# Reading a Nanobody Interface Through Its Substitutions

The target is the translationally-controlled tumor protein homolog from Wuchereria bancrofti: MLIFKDAFTDDELASDSFPMKLVDGLIWEFKGRQVVRREGEIQLAGANPSTEGEDGDEGSEECVERGIDFVLNHRLQEMNCYEDLATFKSYCKSFMKKVVELMQKNGKSEAEISEFKRKIQAWVVSLLSKDRFKQLQFFIGERMAEGQGEGQVAVVEYRDEEEGEVPYLMLVKEALVEEKQ

The starting binder is a nanobody (VHH): QVQLVESGGGMVQPGGSLRLSCAASGFDFELFSMAWVRRAPGKGPEWVSTISDDGDTTYYADSVKGRFTISRDNAKNTLYLQMNSLKPEDTALYYCARGLVLFLKGGLDGLDYWGQGTQVTVSS

Folding the sequences together gives this model.
Amino acid sequence: MLIFKDAFTDDELASDSFPMKLVDGLIWEFKGRQVVRREGEIQLAGANPSTEGEDGDEGSEECVERGIDFVLNHRLQEMNCYEDLATFKSYCKSFMKKVVELMQKNGKSEAEISEFKRKIQAWVVSLLSKDRFKQLQFFIGERMAEGQGEGQVAVVEYRDEEEGEVPYLMLVKEALVEEKQ
Amino acid sequence: QVQLVESGGGMVQPGGSLRLSCAASGFDFELFSMAWVRRAPGKGPEWVSTISDDGDTTYYADSVKGRFTISRDNAKNTLYLQMNSLKPEDTALYYCARGLVLFLKGGLDGLDYWGQGTQVTVSS
């Protein structure tokens, strides 16, 4: 099992237990789905327990969680402040400098760094288009949410597919460390 | 279609002033840094100044520091260059150019769209 950790906070952000694809050699995309689960379990979204006149949870100690499976599985924390365009741009400017510094520290060539700068610039600009940006959701790792460092903001985008709207988690590859478990 | 249209050039005596404008269209102007570049007769392009997307950060070539001021008005999609204490060596075709969103720095790197230019001539 391959775990994708934030290179700066050591947060577990994703794993290969989800369908995944590397786009443009730059962005890891992970396919998710909406689920309803009891604490520590995952159920398909079609198994929603909600009904009119619901009574199963009154006086019960059971906890029911709803959300995207990779968000629940990796304990990702939603951060609504990044829905503000200025806030997200400011984050991108500072964070991508840190990624380049990390690449330099890790001995990446000038050509590799130049290619990353070109690709990540284009990717960020594509996210900032008004129609696309307003549809994005933003998540951070649990350690980052607790103030234990500044890592990447994970971007989630819903896409229309044959089975309906499908959430995709997007992570910058160069800001990840892969760990075999 | 990205378009950048410069204006405000002309002839001026040494020590004079000019204000250049660049009208931007076809893209979200507020997302991008912007730059001025000039080309003197018989020479290659020379970077003049860069301004961040929000206008808060500016860079200037040493040859123009203290004399030129870059600014922008995001509500009007317009970039400006106030040129004071003009010298004969400032004579050039001045271009407006769209720059980087990330990794902002001075210089010619990352300027992807250029205007047609406006002529500035400083002569007695």

The site is largely helical, spanning target residues Lys89 to Val100 and Phe116 to Lys130, where lysines mix with hydrophobic side chains. The nanobody approaches with its three binding loops, CDR1, CDR2 and CDR3. Numbering is sequential along each chain and follows no antibody scheme.

Every structure here, like every gain, loss or tie, is a computational estimate rather than a measurement. Each candidate makes a substitution in the incumbent, the best binder so far.

## 1. Phe32Tyr

In CDR1, Phe32 rests against the target's Val125. Is Phe32Tyr a predicted upgrade over the incumbent for binding?

Prediction: No, it's a sideways move, and Phe32 stays. Tyrosine only grazes Val125, and its hydroxyl appears to add nothing beside this nonpolar residue.

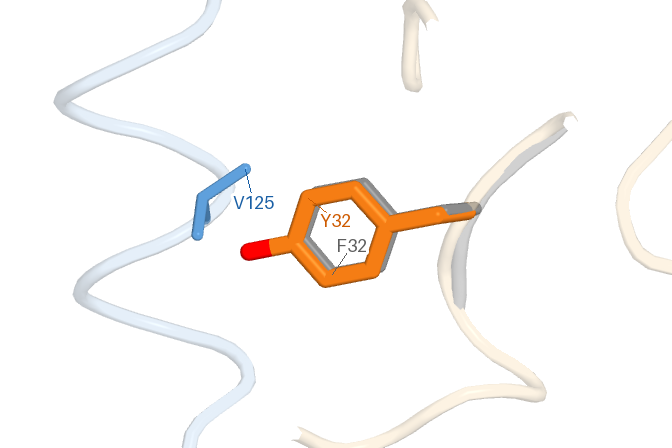
Phe32Tyr is shown with the old side chain in gray, the new one in orange and target Val125 in blue. Each close-up shows one of several predicted models, with close polar atoms joined by dashes; the text goes by what most predictions agree on, which may be fewer bonds.

## 2. Ser33Gly

Ser33 of CDR1 has no lasting contact with the target. Would you expect Ser33Gly to leave the target bound more firmly?

Prediction: No, about as firmly, so serine remains. Glycine makes no contact either. Nearby binder residues lose contacts with target Lys89 and Val125, at no evident cost.

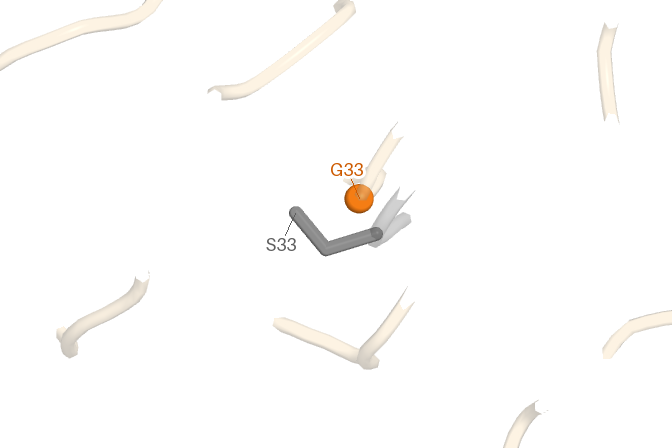
Ser33Gly is shown, with no target residue near enough to draw.

## 3. Leu104Ile

Leu104 of CDR3 also lacks a steady partner. True or false: the Leu104Ile variant would outperform the incumbent in modelled binding.

Prediction: True, it would outperform it, and Leu104Ile is carried forward. Isoleucine merely brushes target Lys93, which is too little to explain the gain.

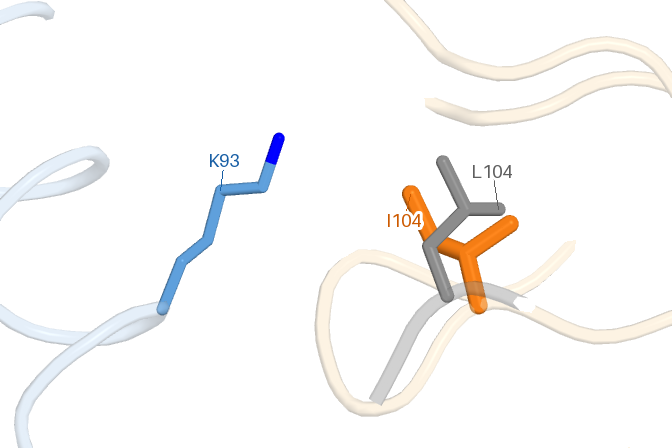
Leu104Ile is shown beside target Lys93.

## 4. Asp53Trp

In CDR2, Asp53 forms salt bridges with target Lys89 and Lys93. Is Asp53Trp an upgrade in computed binding?

Prediction: No, it's a large downgrade, and Asp53 stays. Tryptophan lies against both lysines but cannot balance their charge. The pose shifts, and the binder's Phe32 leaves target Val125. Losing the aspartate's charge pairs while adding bulk probably outweighs a new salt bridge from binder Glu30 to Lys89.

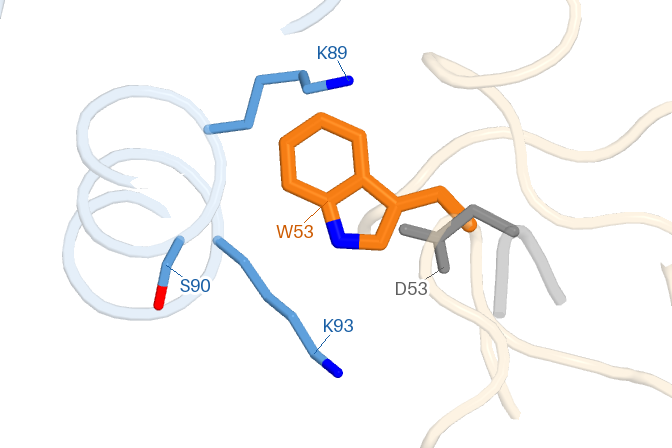
Asp53Trp is shown with target Lys89, Ser90 and Lys93.

## 5. Leu100Pro

Leu100 of CDR3 leans on target Gln121. I'm curious: do you expect a firmer hold on the target with Leu100Pro?

Prediction: Yes, slightly firmer, and Pro100 joins Ile104 in the incumbent. Proline touches Gln121 only lightly, so the benefit may come from its ring restricting the loop's backbone.

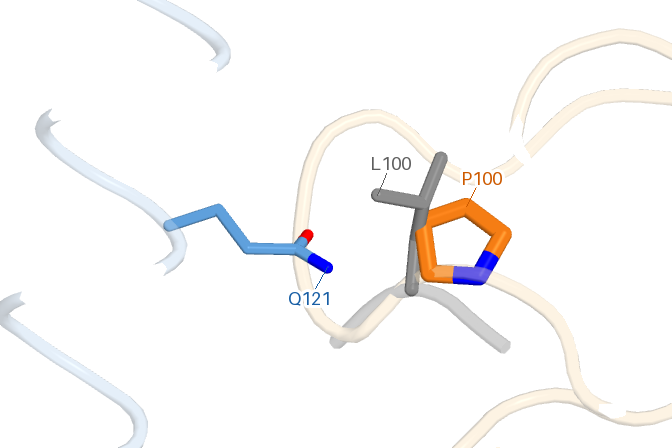
Leu100Pro is shown next to target Gln121.

## 6. Glu30Asp

Glu30 of CDR1 makes a backbone hydrogen bond to target Lys89. True or false: Glu30Asp would beat the incumbent in predicted binding.

Prediction: False, the two would roughly tie, and Glu30 is kept. Aspartate preserves the charge and the backbone bond, which probably makes side-chain length unimportant.

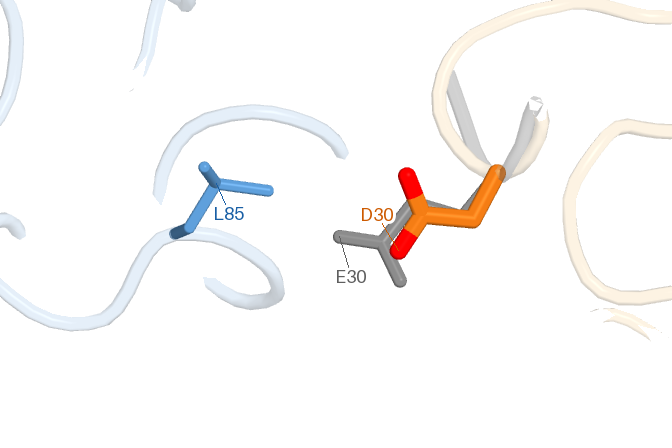
Glu30Asp is shown near target Leu85.

## 7. Asp54Tyr

Asp54 of CDR2 just reaches target Lys93. Is Asp54Tyr a modelled upgrade for binding?

Prediction: No, it's a downgrade, so Asp54 remains. Tyrosine lies against target Lys89 and hydrogen-bonds to it. These added contacts seem to be worth less than a negative charge near the lysines.

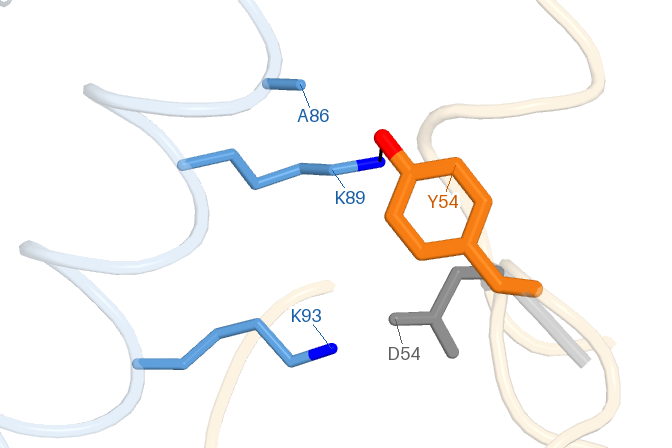
Asp54Tyr is shown with target Ala86, Lys89 and Lys93.

## 8. Leu31Gln

In CDR1, Leu31 sits against target Leu128. In your view, should Leu31Gln be expected to bind the target more firmly?

Prediction: No, about as firmly, and leucine stays. Glutamine meets target Leu85 and hydrogen-bonds to Lys89 through both backbone and side chain, while binder Glu30 loses its bond to that lysine. The gains and losses appear to cancel.

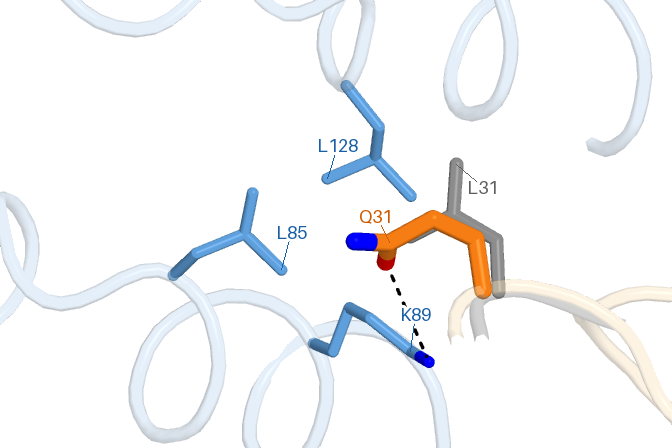
Leu31Gln is shown among target Leu85, Lys89 and Leu128.

## 9. Leu102Asn

Leu102 of CDR3 nestles among target Cys92, Lys93, Met96, Ile120 and Val124, with its backbone hydrogen-bonded to Gln121. True or false: Leu102Asn would outperform the incumbent in computed binding.

Prediction: False, it would underperform by a wide margin, and Leu102 is retained. Asparagine keeps the contacts with Cys92, Met96 and Gln121 and bonds to the backbone of Lys93, but loses Ile120 and Val124. Burying an amide means stripping away its water, a cost this greasy pocket probably cannot repay.

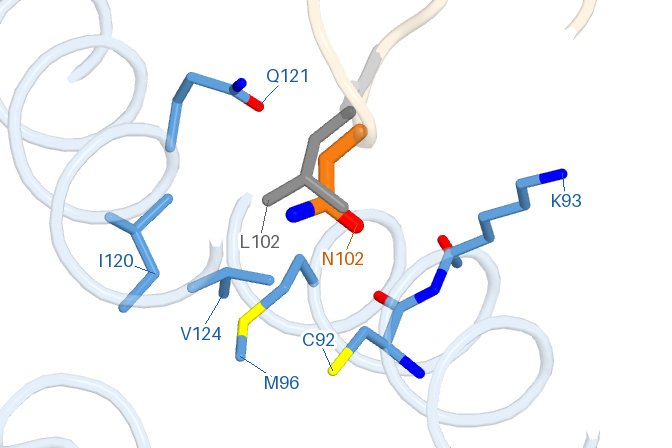
Leu102Asn is shown with target Cys92, Lys93, Met96, Ile120, Gln121 and Val124.

## 10. Leu31Glu

The binder's Leu31 still touches target Leu128. Is Leu31Glu a predicted step up in binding?

Prediction: No, it's a step sideways, and the incumbent stands. Glutamate gains a salt bridge and a backbone hydrogen bond to target Lys89, but the Leu128 contact goes, as does binder Glu30's bond to Lys89. This looks like another even trade.

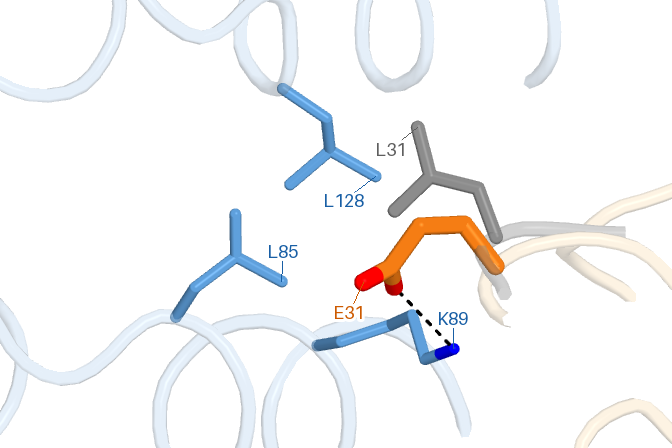
Leu31Glu is shown with target Leu85, Lys89 and Leu128.

## 11. Leu31Ile

Leu31Ile moves the branch point of the CDR1 side chain that meets target Leu128. I'd welcome your guess: is the target held more firmly in the model?

Prediction: No, about as firmly, so Leu31 stays. Isoleucine keeps Leu128 and also touches target Lys89. Position 31 seems tolerant, perhaps because both nonpolar and charged partners are within reach.

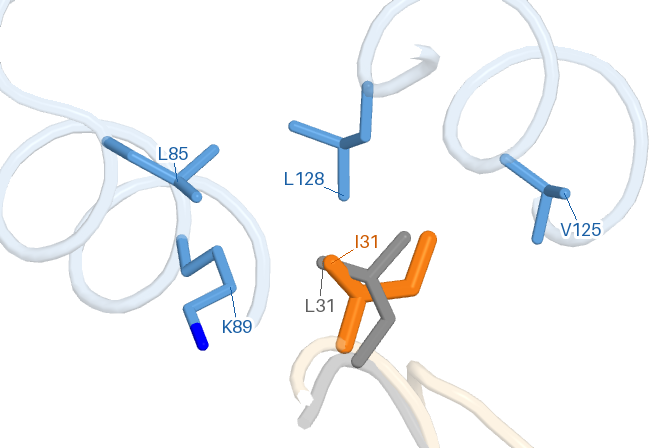
Leu31Ile is shown with target Leu85, Lys89, Val125 and Leu128.

## 12. Phe103Gln

Phe103 of CDR3 presses against target Met96, Lys97, Val100, Lys117 and Ile120. True or false: Phe103Gln would surpass the incumbent in modelled binding.

Prediction: False, it would fall far short, and Phe103 remains. Of those partners, glutamine keeps only Met96. The broad ring likely covers a nonpolar surface, including the lysines' hydrocarbon stems, that a slimmer polar chain cannot.

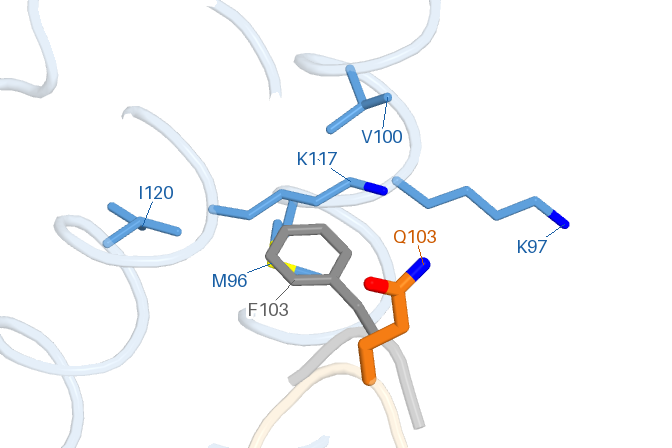
Phe103Gln is shown with target Met96, Lys97, Val100, Lys117 and Ile120.

## 13. Asp28Tyr

In the incumbent, Asp28 of CDR1 forms a salt bridge with target Lys130. Is Asp28Tyr an upgrade in predicted binding?

Prediction: No, it's a slight downgrade, and Asp28 is kept. Tyrosine lies against target Leu85, Leu128 and Lys130, while contacts rearrange at binder positions 30, 100 and 101. The new packing may not quite replace the charge pair.

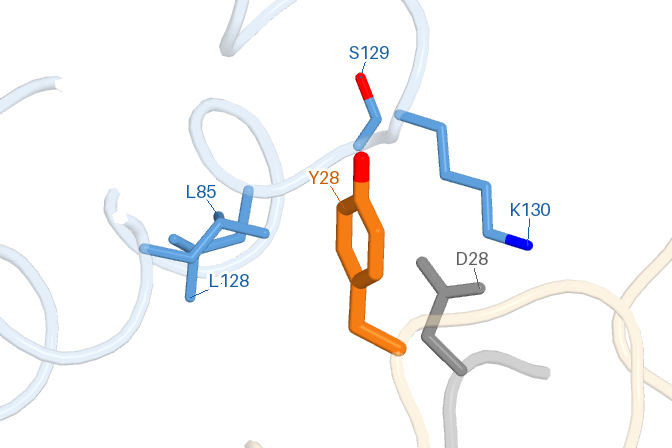
Asp28Tyr is shown with target Leu85, Leu128, Ser129 and Lys130.

## 14. Ile104Leu

Ile104 of CDR3 skims target Lys93, and Ile104Leu restores the starting residue. Would you expect the target to be bound more firmly?

Prediction: Yes, slightly more firmly, and Leu104 enters the incumbent. It has no steady target contact, but binder Pro100 settles against target Gln121 as binder Val101 leaves target Val125. Isoleucine is favored alongside Leu100 and leucine alongside Pro100, so the preference may depend on loop shape.

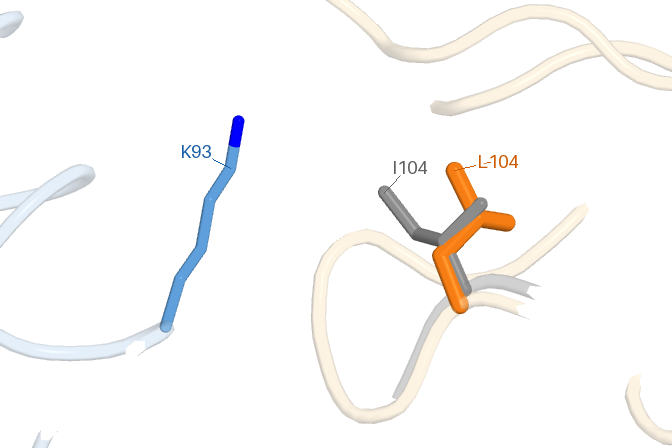
Ile104Leu is shown beside target Lys93.

## 15. Phe32Leu

The binder's Phe32 still rests on target Val125. True or false: Phe32Leu would outperform the incumbent in computed binding.

Prediction: False, the two would be about level, and Phe32 stays. Leucine makes only glancing contact with target Gln121 and Val125. As tyrosine also ties, close packing here seems dispensable.

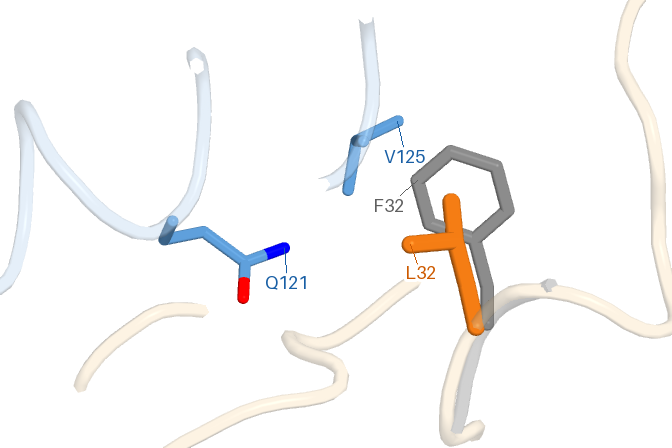
Phe32Leu is shown with target Gln121 and Val125.

## The resulting design and its interface

The best design overall is: QVQLVESGGGMVQPGGSLRLSCAASGFDFELFSMAWVRRAPGKGPEWVSTISDDGDTTYYADSVKGRFTISRDNAKNTLYLQMNSLKPEDTALYYCARGPVLFLKGGLDGLDYWGQGTQVTVSS

Because position 104 has returned to leucine, this design differs from the start only by Leu100Pro. It is nevertheless predicted to bind far better than the start, although proline's gain alongside Ile104 is slight. The contacts do not explain the size of that difference.

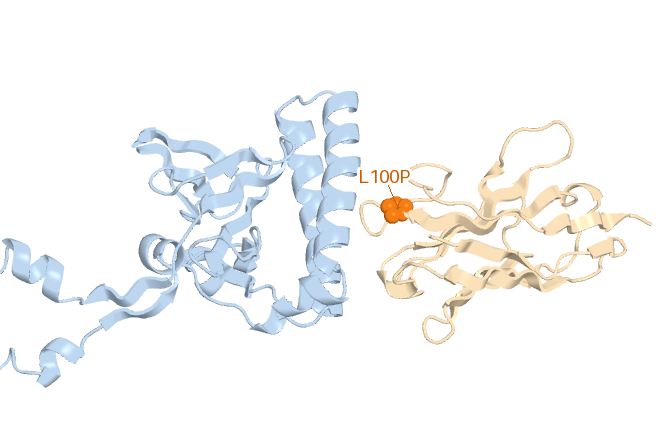
The final complex is shown with the target in pale blue, the binder in pale orange and the Leu100Pro side chain as orange spheres.

The predictions favor a hydrophobic anchor in CDR3, with acidic support from CDR2. Binder Leu102 fills the pocket lined by target Cys92, Met96, Ile120 and Val124, while the ring of binder Phe103 covers target Met96, Val100, Lys117 and Ile120. The backbones of binder Val101 and Leu102 hydrogen-bond to target Gln121, and proline is preferred just before them. Binder Asp53 pairs with target Lys89 and Lys93, and in the final design Asp54 also pairs with Lys93.

The same predictions argue most strongly against polar amides at binder positions 102 and 103 and against tryptophan at 53. They also disfavor trading aspartate for tyrosine at 54 and, mildly, at 28, even though the ring adds contacts. Positions 30 to 33 accept every substitution tried without improving, so they offer room for variation while the hydrophobic anchor and the small acidic side chains stay in place.